Sequential edits to a minibinder against an anti-anti-sigma factor from Amycolatopsis

The target is an anti-anti-sigma factor from Amycolatopsis, and the binder is a 74-residue minibinder.

Target sequence: MTVHPKAAPPGPGRAARVATRIGAGTVTVSVSGRLDQAGDAAVAEHLAEARRLCWGLLTVDLTGCEGLGEAALTAVREAGENAAAEGFRLSVAAGGPGIRAALDALSVRHTPAPATAGTPGVAVRVCVSRDCERRGDTAHPRHSYPFAEPGRPGQRLPSAV

Starting binder sequence: GDELRKKVDEIFEENRGKDLSPEDEAKFVAEIMREFFRLSAGFSTAERRKALREIFSEMLKFLGADDILVEFSN

Co-folded model of the target and the binder:
């Protein structure tokens, strides 16, 4: 494991990012960039929360992640160990050899690409950190899809007859 | 509990009958999800999942959508 030094001034590199996406019964926790100790803890917090929200597929997308620390790795292992008892399925995607080796050492199954959900009709970003809430950040529509065709705009369905 | 249900119902009523733009739909979902996270913090896991499932079902019906994806990050 790479030691996570105290944050240095930003260079040309990309800062660590942790994001959680919630759909109906699905949750995806995505990690990208280089993690420091705070980022490692944030991954663990996102995973702990995801377990409390998911009743279907919990996906951990580490394909953009350069490494995990002990807190995040423990959280992934615990999610895998408890998935059946807690009523969700775990899918872990890993791209880098270091992360794959760490997951193998924990007996956590992984794939080269994240499980893909269908295209949502409405996609929003909600900032839930205390800093984002104090700033008054608002959700913004996202319609960027990895698939060829997005769904139709949502409309009220007529009453059944 | 009761407080979460009350708050969610208030947000639905504030938006009922309006012709929401995509940005307004996003704000509606965001407001509901923020209140859900705030007011469900003390729930058991089973209670939280049940509440979230119910709220998602209600939002889908309200918006006439097949799915909703909510993203949050630090």
């Amino acid at each position: 494991m790479t030691v996570h030094p105290k944050a240095a001034p930003p260079g040309p590199g990309r800062a660590a990012r942790v994001a959680t996406r919630i759909g109906a019964g699905t949750v995806t926790v995505s990690v990208s960039g280089r993690l420091d100790q705070a980022g490692d803890a944030a991954v663990a917090e996102h995973l702990a929360e995801a377990r409390r929200l998911c009743w279907g597929l919990l996906t951990v997308d580490l394909t953009g992640c350069e490494g995990l620390g002990e807190a995040a790795l423990t959280a992934v292992r615990e999610a895998g160990e408890n998935a059946a008892a807690e009523g969700f399925r775990l899918s872990v995607a890993a791209g880098g050899p270091g992360i794959r080796a760490a997951l193998d050492a924990l007996s956590v199954r992984h794939t080269p690409a994240p499980a893909t959900a269908g295209t949502p009709g409405v996609a929003v970003r909600v900032c839930v950190s205390r800093d984002c809430e104090r700033r008054g950040d608002t959700a913004h529509p996202r319609h960027s899809y990895p698939f060829a065709e997005p769904g139709r705009p949502g409309q009220r369905l007529p009453s059944a007859v | 509990g009761d407080e979460l249900r009350k708050k969610v119902d208030e947000i639905f009523e504030e938006n009922r009958g309006k012709d929401l733009s995509p940005e307004d739909e996003a704000k509606f979902v965001a407001e509901i999800m923020r209140e859900f996270f705030r007011l469900s913090a003390g729930f058991s896991t089973a209670e939280r999942r049940k509440a979230l499932r119910e709220i998602f079902s209600e939002m889908l019906k309200f918006l006439g959508a097949d799915d909703i994806l909510v993203e949050f990050s630090n």

All structures and outcomes below are computed predictions; none comes from a laboratory measurement.

Trial 1 makes a single edit, Phe37Leu, in the binder's second helix. The edit is likely an improvement in predicted binding, and it is carried forward. Phe37 packs against target Ile22, Leu53 and Val128, whereas Leu37 makes only light contact with target Glu49 and Leu53. Elsewhere, binder Met33 gains packing on target Ile22, and binder Arg49 on target Trp55. The smaller side chain may leave room for these neighbours to settle closer.

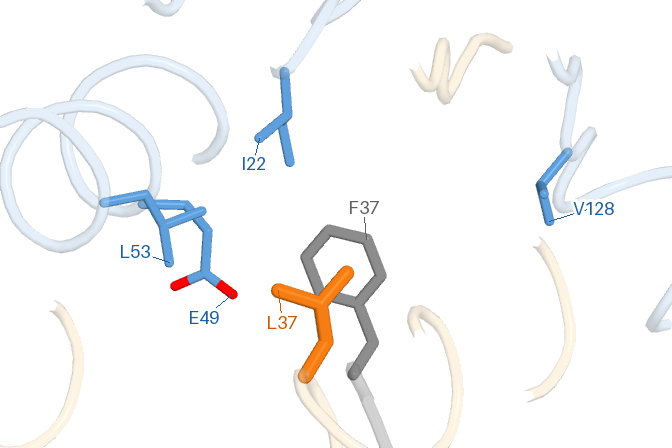
Phe37Leu, with the old side chain in gray, the new one in orange and target residues Ile22, Glu49, Leu53 and Val128 in blue. Only one of the repeated predictions is pictured each time, with dashes for its possible hydrogen bonds; a bond that most other predictions lack is treated as absent in the text.

Trial 2 tests Arg48Tyr in the third helix. One would expect this variant, compared with the parent sequence, to bind the target far more weakly, so the edit is dropped. Arg48 forms a salt bridge with target Glu49 and packs on target Arg52 and Leu53. The model does not place Tyr48 with any confidence. Tyrosine carries no positive charge to pair with Glu49, which probably accounts for part of the loss.

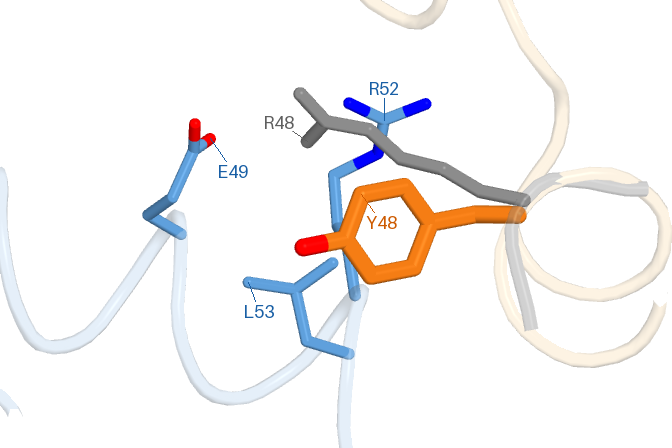
Arg48Tyr, laid onto the earlier design's pose, with target residues Glu49, Arg52 and Leu53.

Trial 3 combines Leu20Tyr, in a loop, with Thr45Asp, in the third helix. The pair is predicted to weaken affinity for the target severely, and the parent sequence stands. Residue 20 has no steady target contact before or after. Asp45 keeps the packing of Thr45 on target Arg52 and adds a salt bridge to it, but it also brings a negative charge near target Glu86. The binder shifts, and Met33 loses its packing on target Ile22. The contacts do not show which edit does the harm.

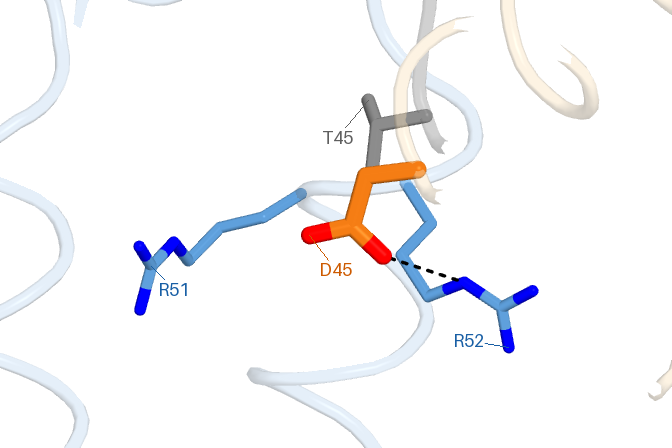
Thr45Asp, with target residues Arg51 and Arg52.

Trial 4 pairs Ala41Leu, in the second helix, with Ala65Gly, in a loop. The combination is likely a large setback for predicted binding and is not kept. Residue 41 touches target Arg52 only lightly in either form, and Gly65 loses a slight contact with target Val124. The larger changes lie elsewhere: the pose shifts, and Met33 and Phe56 lose packing on target Ile22 and Ala24 respectively. Leucine's extra bulk may contribute, but the two edits are not separated.

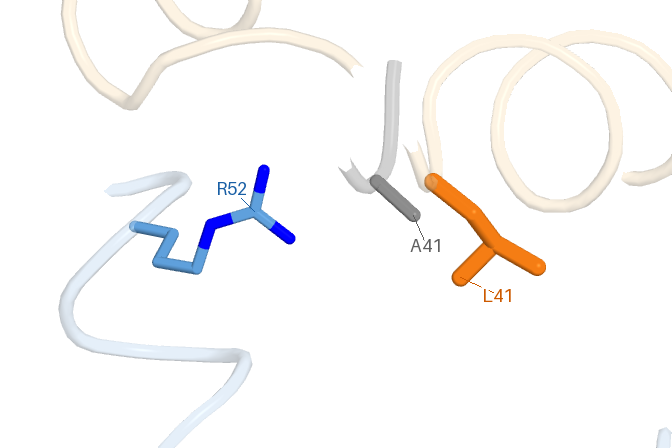
Ala41Leu, with target residue Arg52.

Trial 5 introduces two tyrosines, Asp66Tyr in a loop and Glu71Tyr in the first strand. One would expect the double variant, compared with the parent sequence, to bind the target much more weakly; it is set aside. Glu71 forms salt bridges with target Arg21 and Arg125, packs on target Ala19 and Cys127, and shares backbone hydrogen bonds with target Val126 and Val128. Tyr71 keeps only the packing on Ala19, the bond to Val126 and a new contact with Arg125. Residue 66 makes slight contact either way. Losing an acid beside two arginines is a plausible cause, though the pair leaves this unproven.

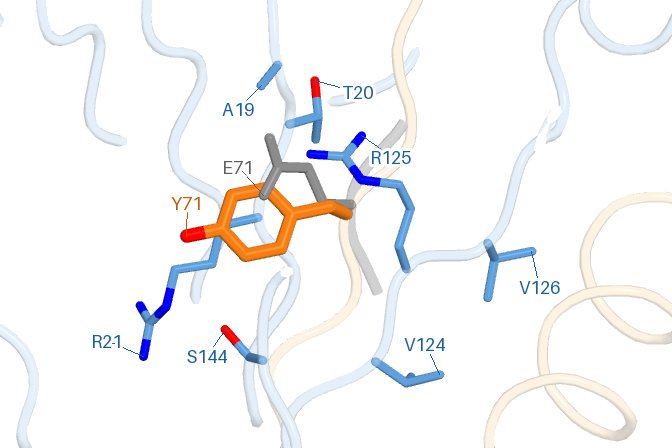
Glu71Tyr, with target residues Ala19, Thr20, Arg21, Val124, Arg125, Val126 and Ser144.

Trial 6 makes one edit, Val70Leu, in the first strand. It is predicted to weaken affinity for the target by a wide margin, so valine stays. Leu70 keeps the backbone hydrogen bonds with target Ile22 and even gains packing on target Ile22 and Val126. The pose shifts, however, and binder Met33 and Glu71 lose packing on target Ile22 and Cys127. The longer side chain may fit poorly here, but the local contacts alone would not foretell so large a loss.

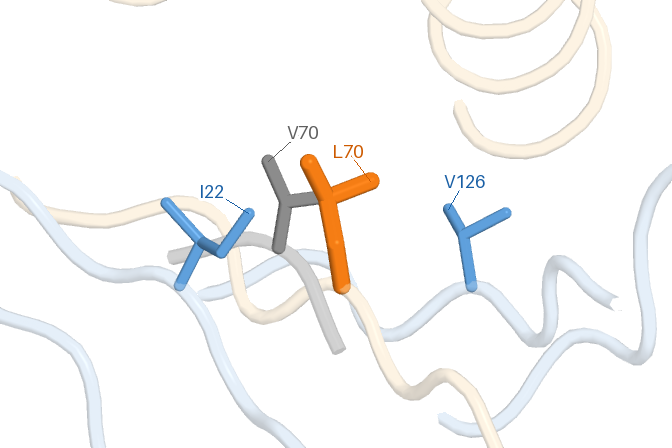
Val70Leu, with target residues Ile22 and Val126.

Trial 7 tests Arg53Lys in the third helix. The edit is likely a wash for predicted binding, and the parent sequence is retained. Both side chains pack on target Trp55. Arginine and lysine are both long and positively charged, which probably explains why the exchange costs so little.

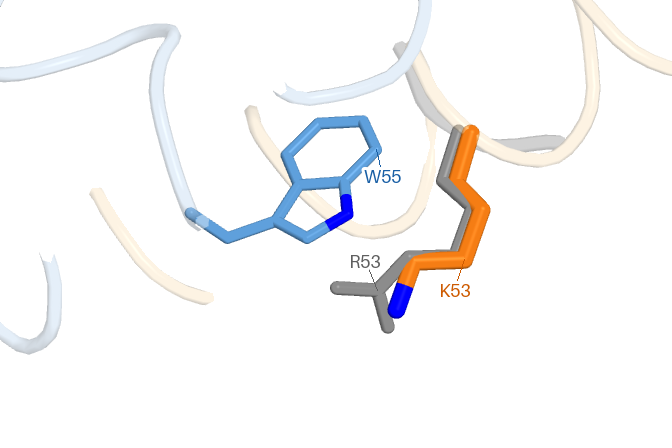
Arg53Lys, with target residue Trp55.

Trial 8 combines Leu20Ser, in a loop, with Arg48Pro, in the third helix. One would expect this variant, compared with the parent sequence, to bind the target far more weakly, and it is discarded. Ser20 gains a hydrogen bond to the backbone of target Gly154 and packs on target Arg156. Pro48 gives up the salt bridge with target Glu49 and the packing on Leu53, leaving a faint contact with Arg52. Proline also tends to disrupt helices, a likely contributor, although the pose shift and the second edit blur the cause.

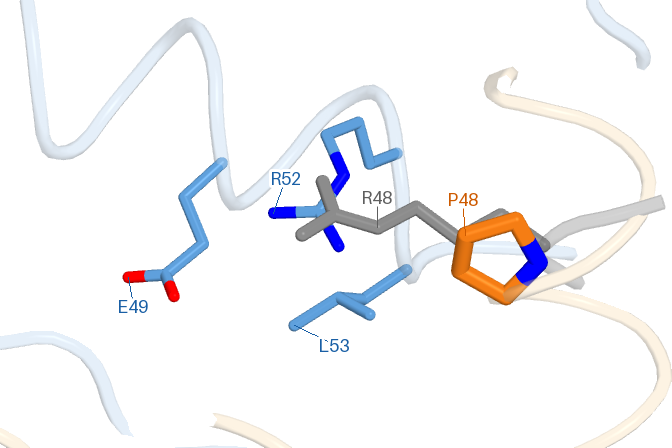
Arg48Pro, with target residues Glu49, Arg52 and Leu53.

Trial 9 pairs Ser44Thr, in a loop, with Arg49Tyr, in the third helix. Together they are predicted to weaken affinity for the target greatly, and neither is kept. The side chain of Arg49 hydrogen-bonds to the backbone of target Arg51, Cys54 and Glu86 and packs on Leu53, Cys54 and Trp55; Tyr49 retains only the packing on Trp55. Residue 44 loses a slight contact with target Arg52. The missing hydrogen bonds at 49 are the likelier culprit, but the pair does not isolate them.

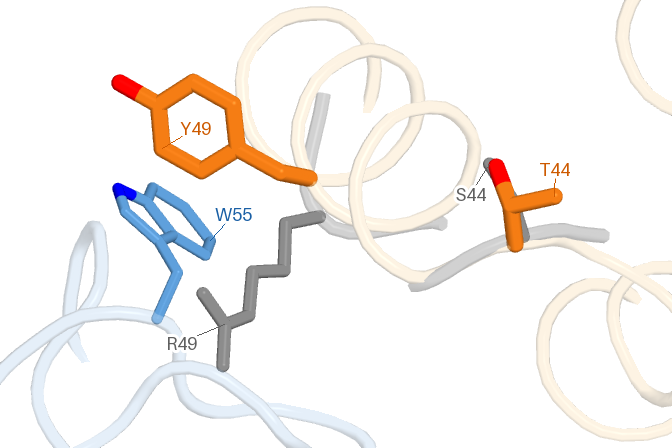
Arg49Tyr and Ser44Thr, with the old binder laid onto the new pose and target residue Trp55.

Trial 10 joins two loop edits, Phe43Gln and Asn74Tyr. The pair is likely a large setback in predicted binding, and the parent sequence stands. Gln43 loses the backbone hydrogen bond that Phe43 makes to target Arg52. Tyr74 keeps the backbone bonds with target Val18 and adds packing on Val18 and Ala42. The new aromatic contact evidently does not compensate in the prediction, and the share of each edit is unknown.

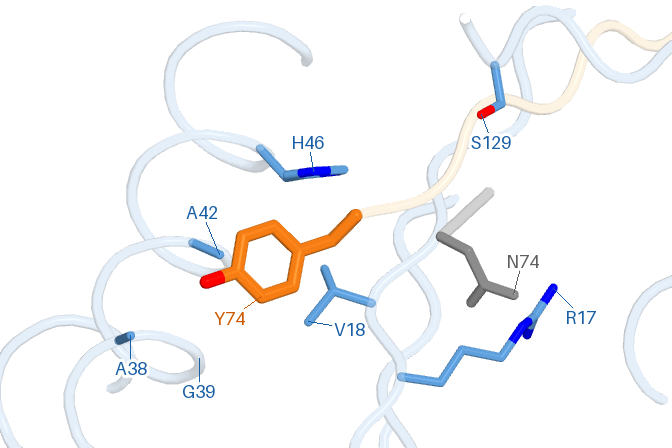
Asn74Tyr, with target residues Arg17, Val18, Ala38, Gly39, Ala42, His46 and Ser129.

Trial 11 places Phe36Tyr and Ala41Glu together in the second helix. One would expect the double variant, compared with the parent sequence, to bind the target much more weakly, so it goes no further. Tyr36 still packs on target Leu53, as Phe36 does, while Glu41 loses a light contact with target Arg52. The pose shifts, costing binder Phe43 its backbone hydrogen bond to Arg52 and Arg49 its packing on Leu53. Added polarity in this helix may be unfavourable, but the contacts do not settle which edit matters.

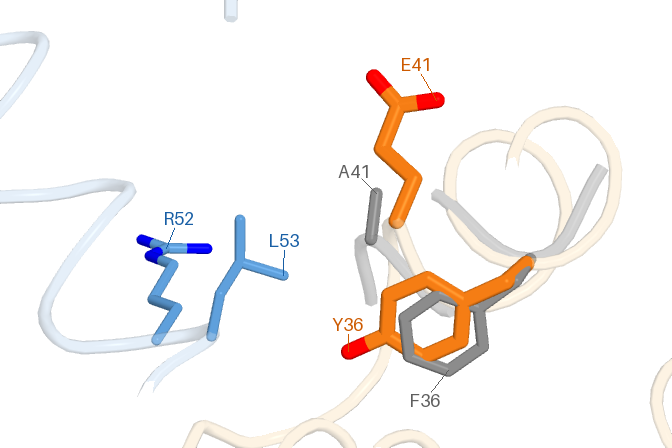
Phe36Tyr and Ala41Glu, with target residues Arg52 and Leu53.

Trial 12 combines Lys27Ala, in the second helix, with Asn74Asp, in the C-terminal loop. The pair is predicted to improve affinity for the target, and both edits are carried forward. Lys27 has no steady target contact, whereas Ala27 packs on target Pro141. Asp74 keeps the backbone bonds with target Val18 and gains hydrogen bonds to His46 and, through its own backbone, to Ser129. These added contacts may explain the gain, without showing how it divides.

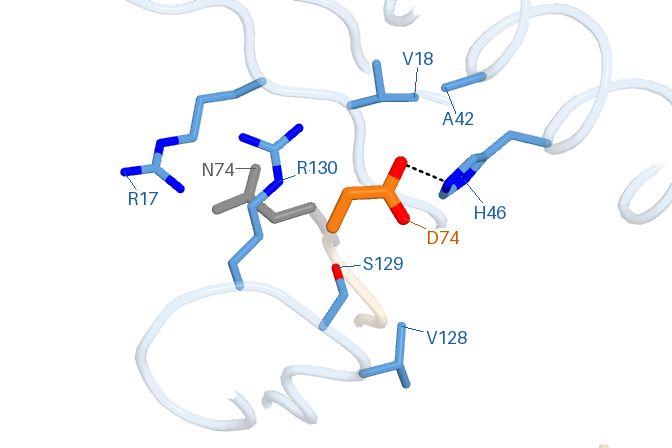
Asn74Asp, with target residues Arg17, Val18, Ala42, His46, Val128, Ser129 and Arg130.

Trial 13 tests Ala27Val, in the second helix, with Arg48Glu, in the third. The combination is likely a large setback for predicted binding and is rejected. Neither new side chain is placed confidently, so its contacts cannot be read. Glu48 would put a negative charge where Arg48 pairs with target Glu49, and repulsion is a reasonable inference.

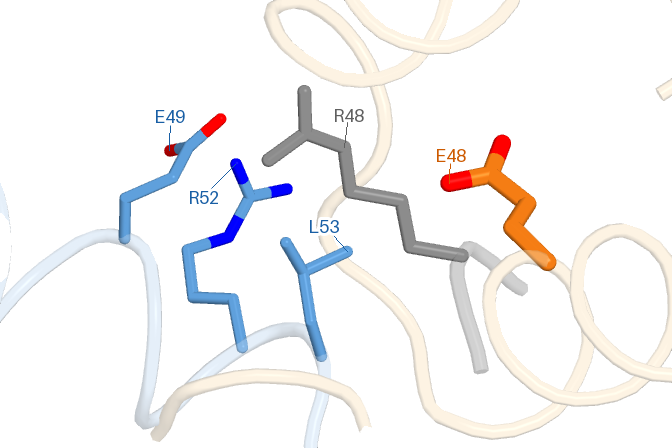
Arg48Glu, laid onto the earlier design's pose, with target residues Glu49, Arg52 and Leu53.

Trial 14 makes two edits in the first strand, Leu69Ser and Phe72Ile. One would expect this variant, compared with the parent sequence, to bind the target about as tightly, and it is not adopted. Ser69 still packs on target Arg21 and keeps backbone bonding with Val124. Ile72 retains the bonds to target Thr20 and the packing on Ile22 and Val128, perhaps because it is also hydrophobic.

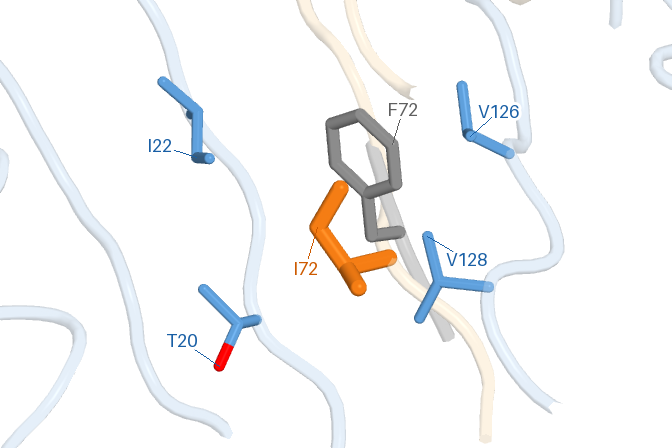
Phe72Ile, with target residues Thr20, Ile22, Val126 and Val128.

Trial 15 pairs Arg49Lys, in the third helix, with Leu69Thr, in the first strand. The two edits together are predicted to improve affinity for the target, and both are kept. Lys49 preserves the hydrogen bonds to the backbone of target Arg51, Cys54 and Glu86 and adds packing on Arg52. Thr69 still packs on target Arg21 and gains backbone bonding with Val126. Binder Asp74 also forms a salt bridge with target Arg130. Retained positive charge at 49 probably helps, but the gain cannot be assigned to one edit.

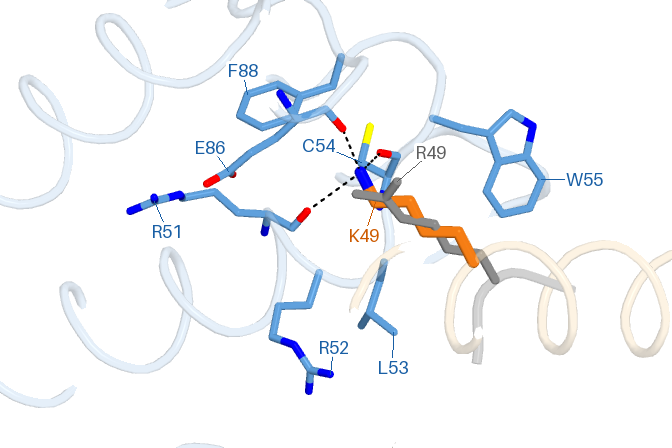
Arg49Lys, with target residues Arg51, Arg52, Leu53, Cys54, Trp55, Glu86 and Phe88.

Trial 16 combines Leu37Phe, in the second helix, with Arg53Gln, in the third. The pair is likely a setback in predicted binding, and the parent sequence remains. Phe37 adds packing on target Ile22, but Met33 loses its own contact there, and Ala41 and Thr45 lose hydrogen bonds to target Arg52. Gln53 still packs on target Trp55 without arginine's charge. The bulkier Phe37 may displace its neighbours, as the reverse exchange in trial 1 suggests.

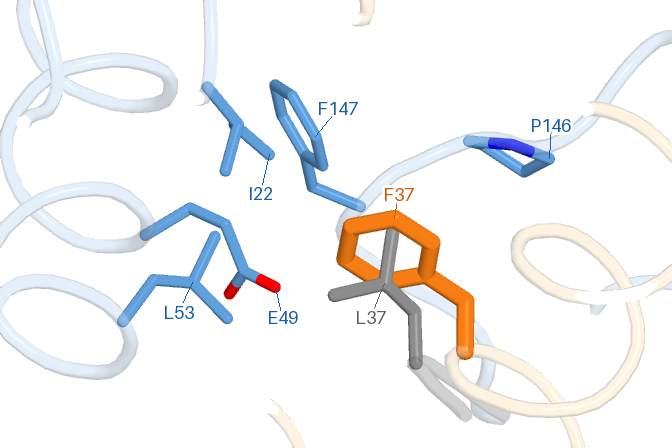
Leu37Phe, with target residues Ile22, Glu49, Leu53, Pro146 and Phe147.

Trial 17 makes the single edit Thr69Ala in the first strand. One would expect it, compared with the parent sequence, to bind the target just as tightly, so threonine is left in place. Ala69 still packs on target Arg21 and keeps backbone bonding with Val124, though the pose shifts and Asp66 loses its bonds to target Val122. The strand's backbone pairing may matter more here than the side chain.

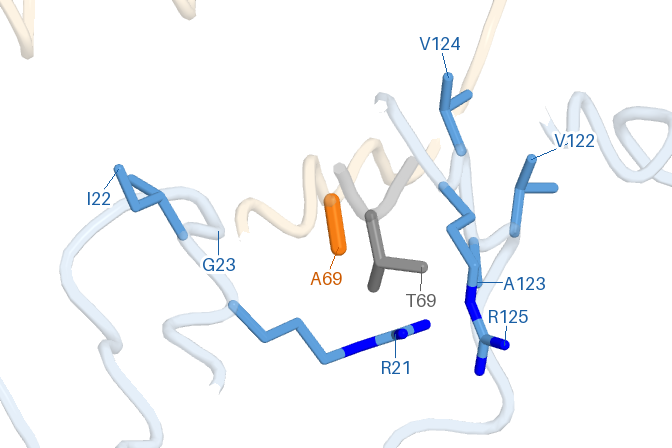
Thr69Ala, with target residues Arg21, Ile22, Gly23, Val122, Ala123, Val124 and Arg125.

The best design overall is the one from trial 15, carrying Lys27Ala, Phe37Leu, Arg49Lys, Leu69Thr and Asn74Asp. It is predicted to bind far more strongly than the starting design.

Final binder sequence: GDELRKKVDEIFEENRGKDLSPEDEAAFVAEIMREFLRLSAGFSTAERKKALREIFSEMLKFLGADDITVEFSD

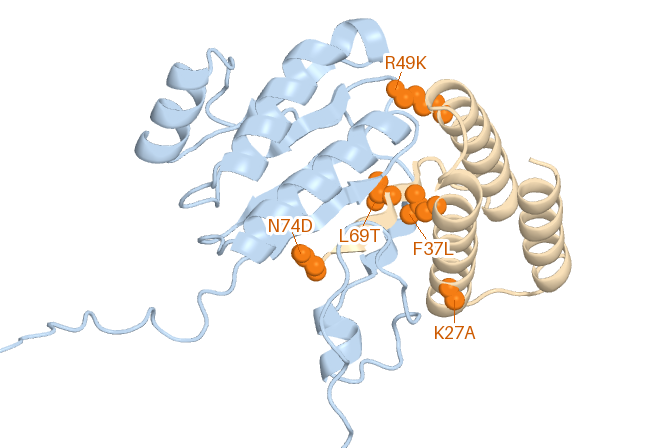
The whole final complex, with the target in pale blue, the binder in pale orange and the side chains that differ from the start as orange spheres.

Taken together, the predictions favor a binder that meets this target with two helices and an edge strand. In the third helix, position 48 calls for arginine, facing target Glu49: tyrosine alone is predicted to be far worse, and proline and glutamate fare as badly in pairs. Position 49 suits a long, positively charged side chain that reaches the backbone of target Arg51, Cys54 and Glu86; arginine and lysine both serve, while tyrosine appears in a failing pair. Position 53 accepts arginine or lysine against target Trp55, with glutamine in doubt.

In the second helix, leucine is favored over phenylalanine at 37, clearly so when tested alone. Met33 on target Ile22 and Phe36 on target Leu53 supply hydrophobic contact. Small residues look safer at 27 and 41, though only paired edits support this.

In the strand, position 70 favors valine over the larger leucine. Position 69 is tolerant, with threonine and alanine predicted level, and 72 seems to need only a hydrophobic side chain. An acid is the sounder choice at 71, near target Arg21 and Arg125, and at 74, near His46 and Arg130, although paired edits leave both less certain. The main things to avoid are losing the positive charge at 48, adding bulk at 37 or 70, and counting on a new contact to repay a disturbed pose.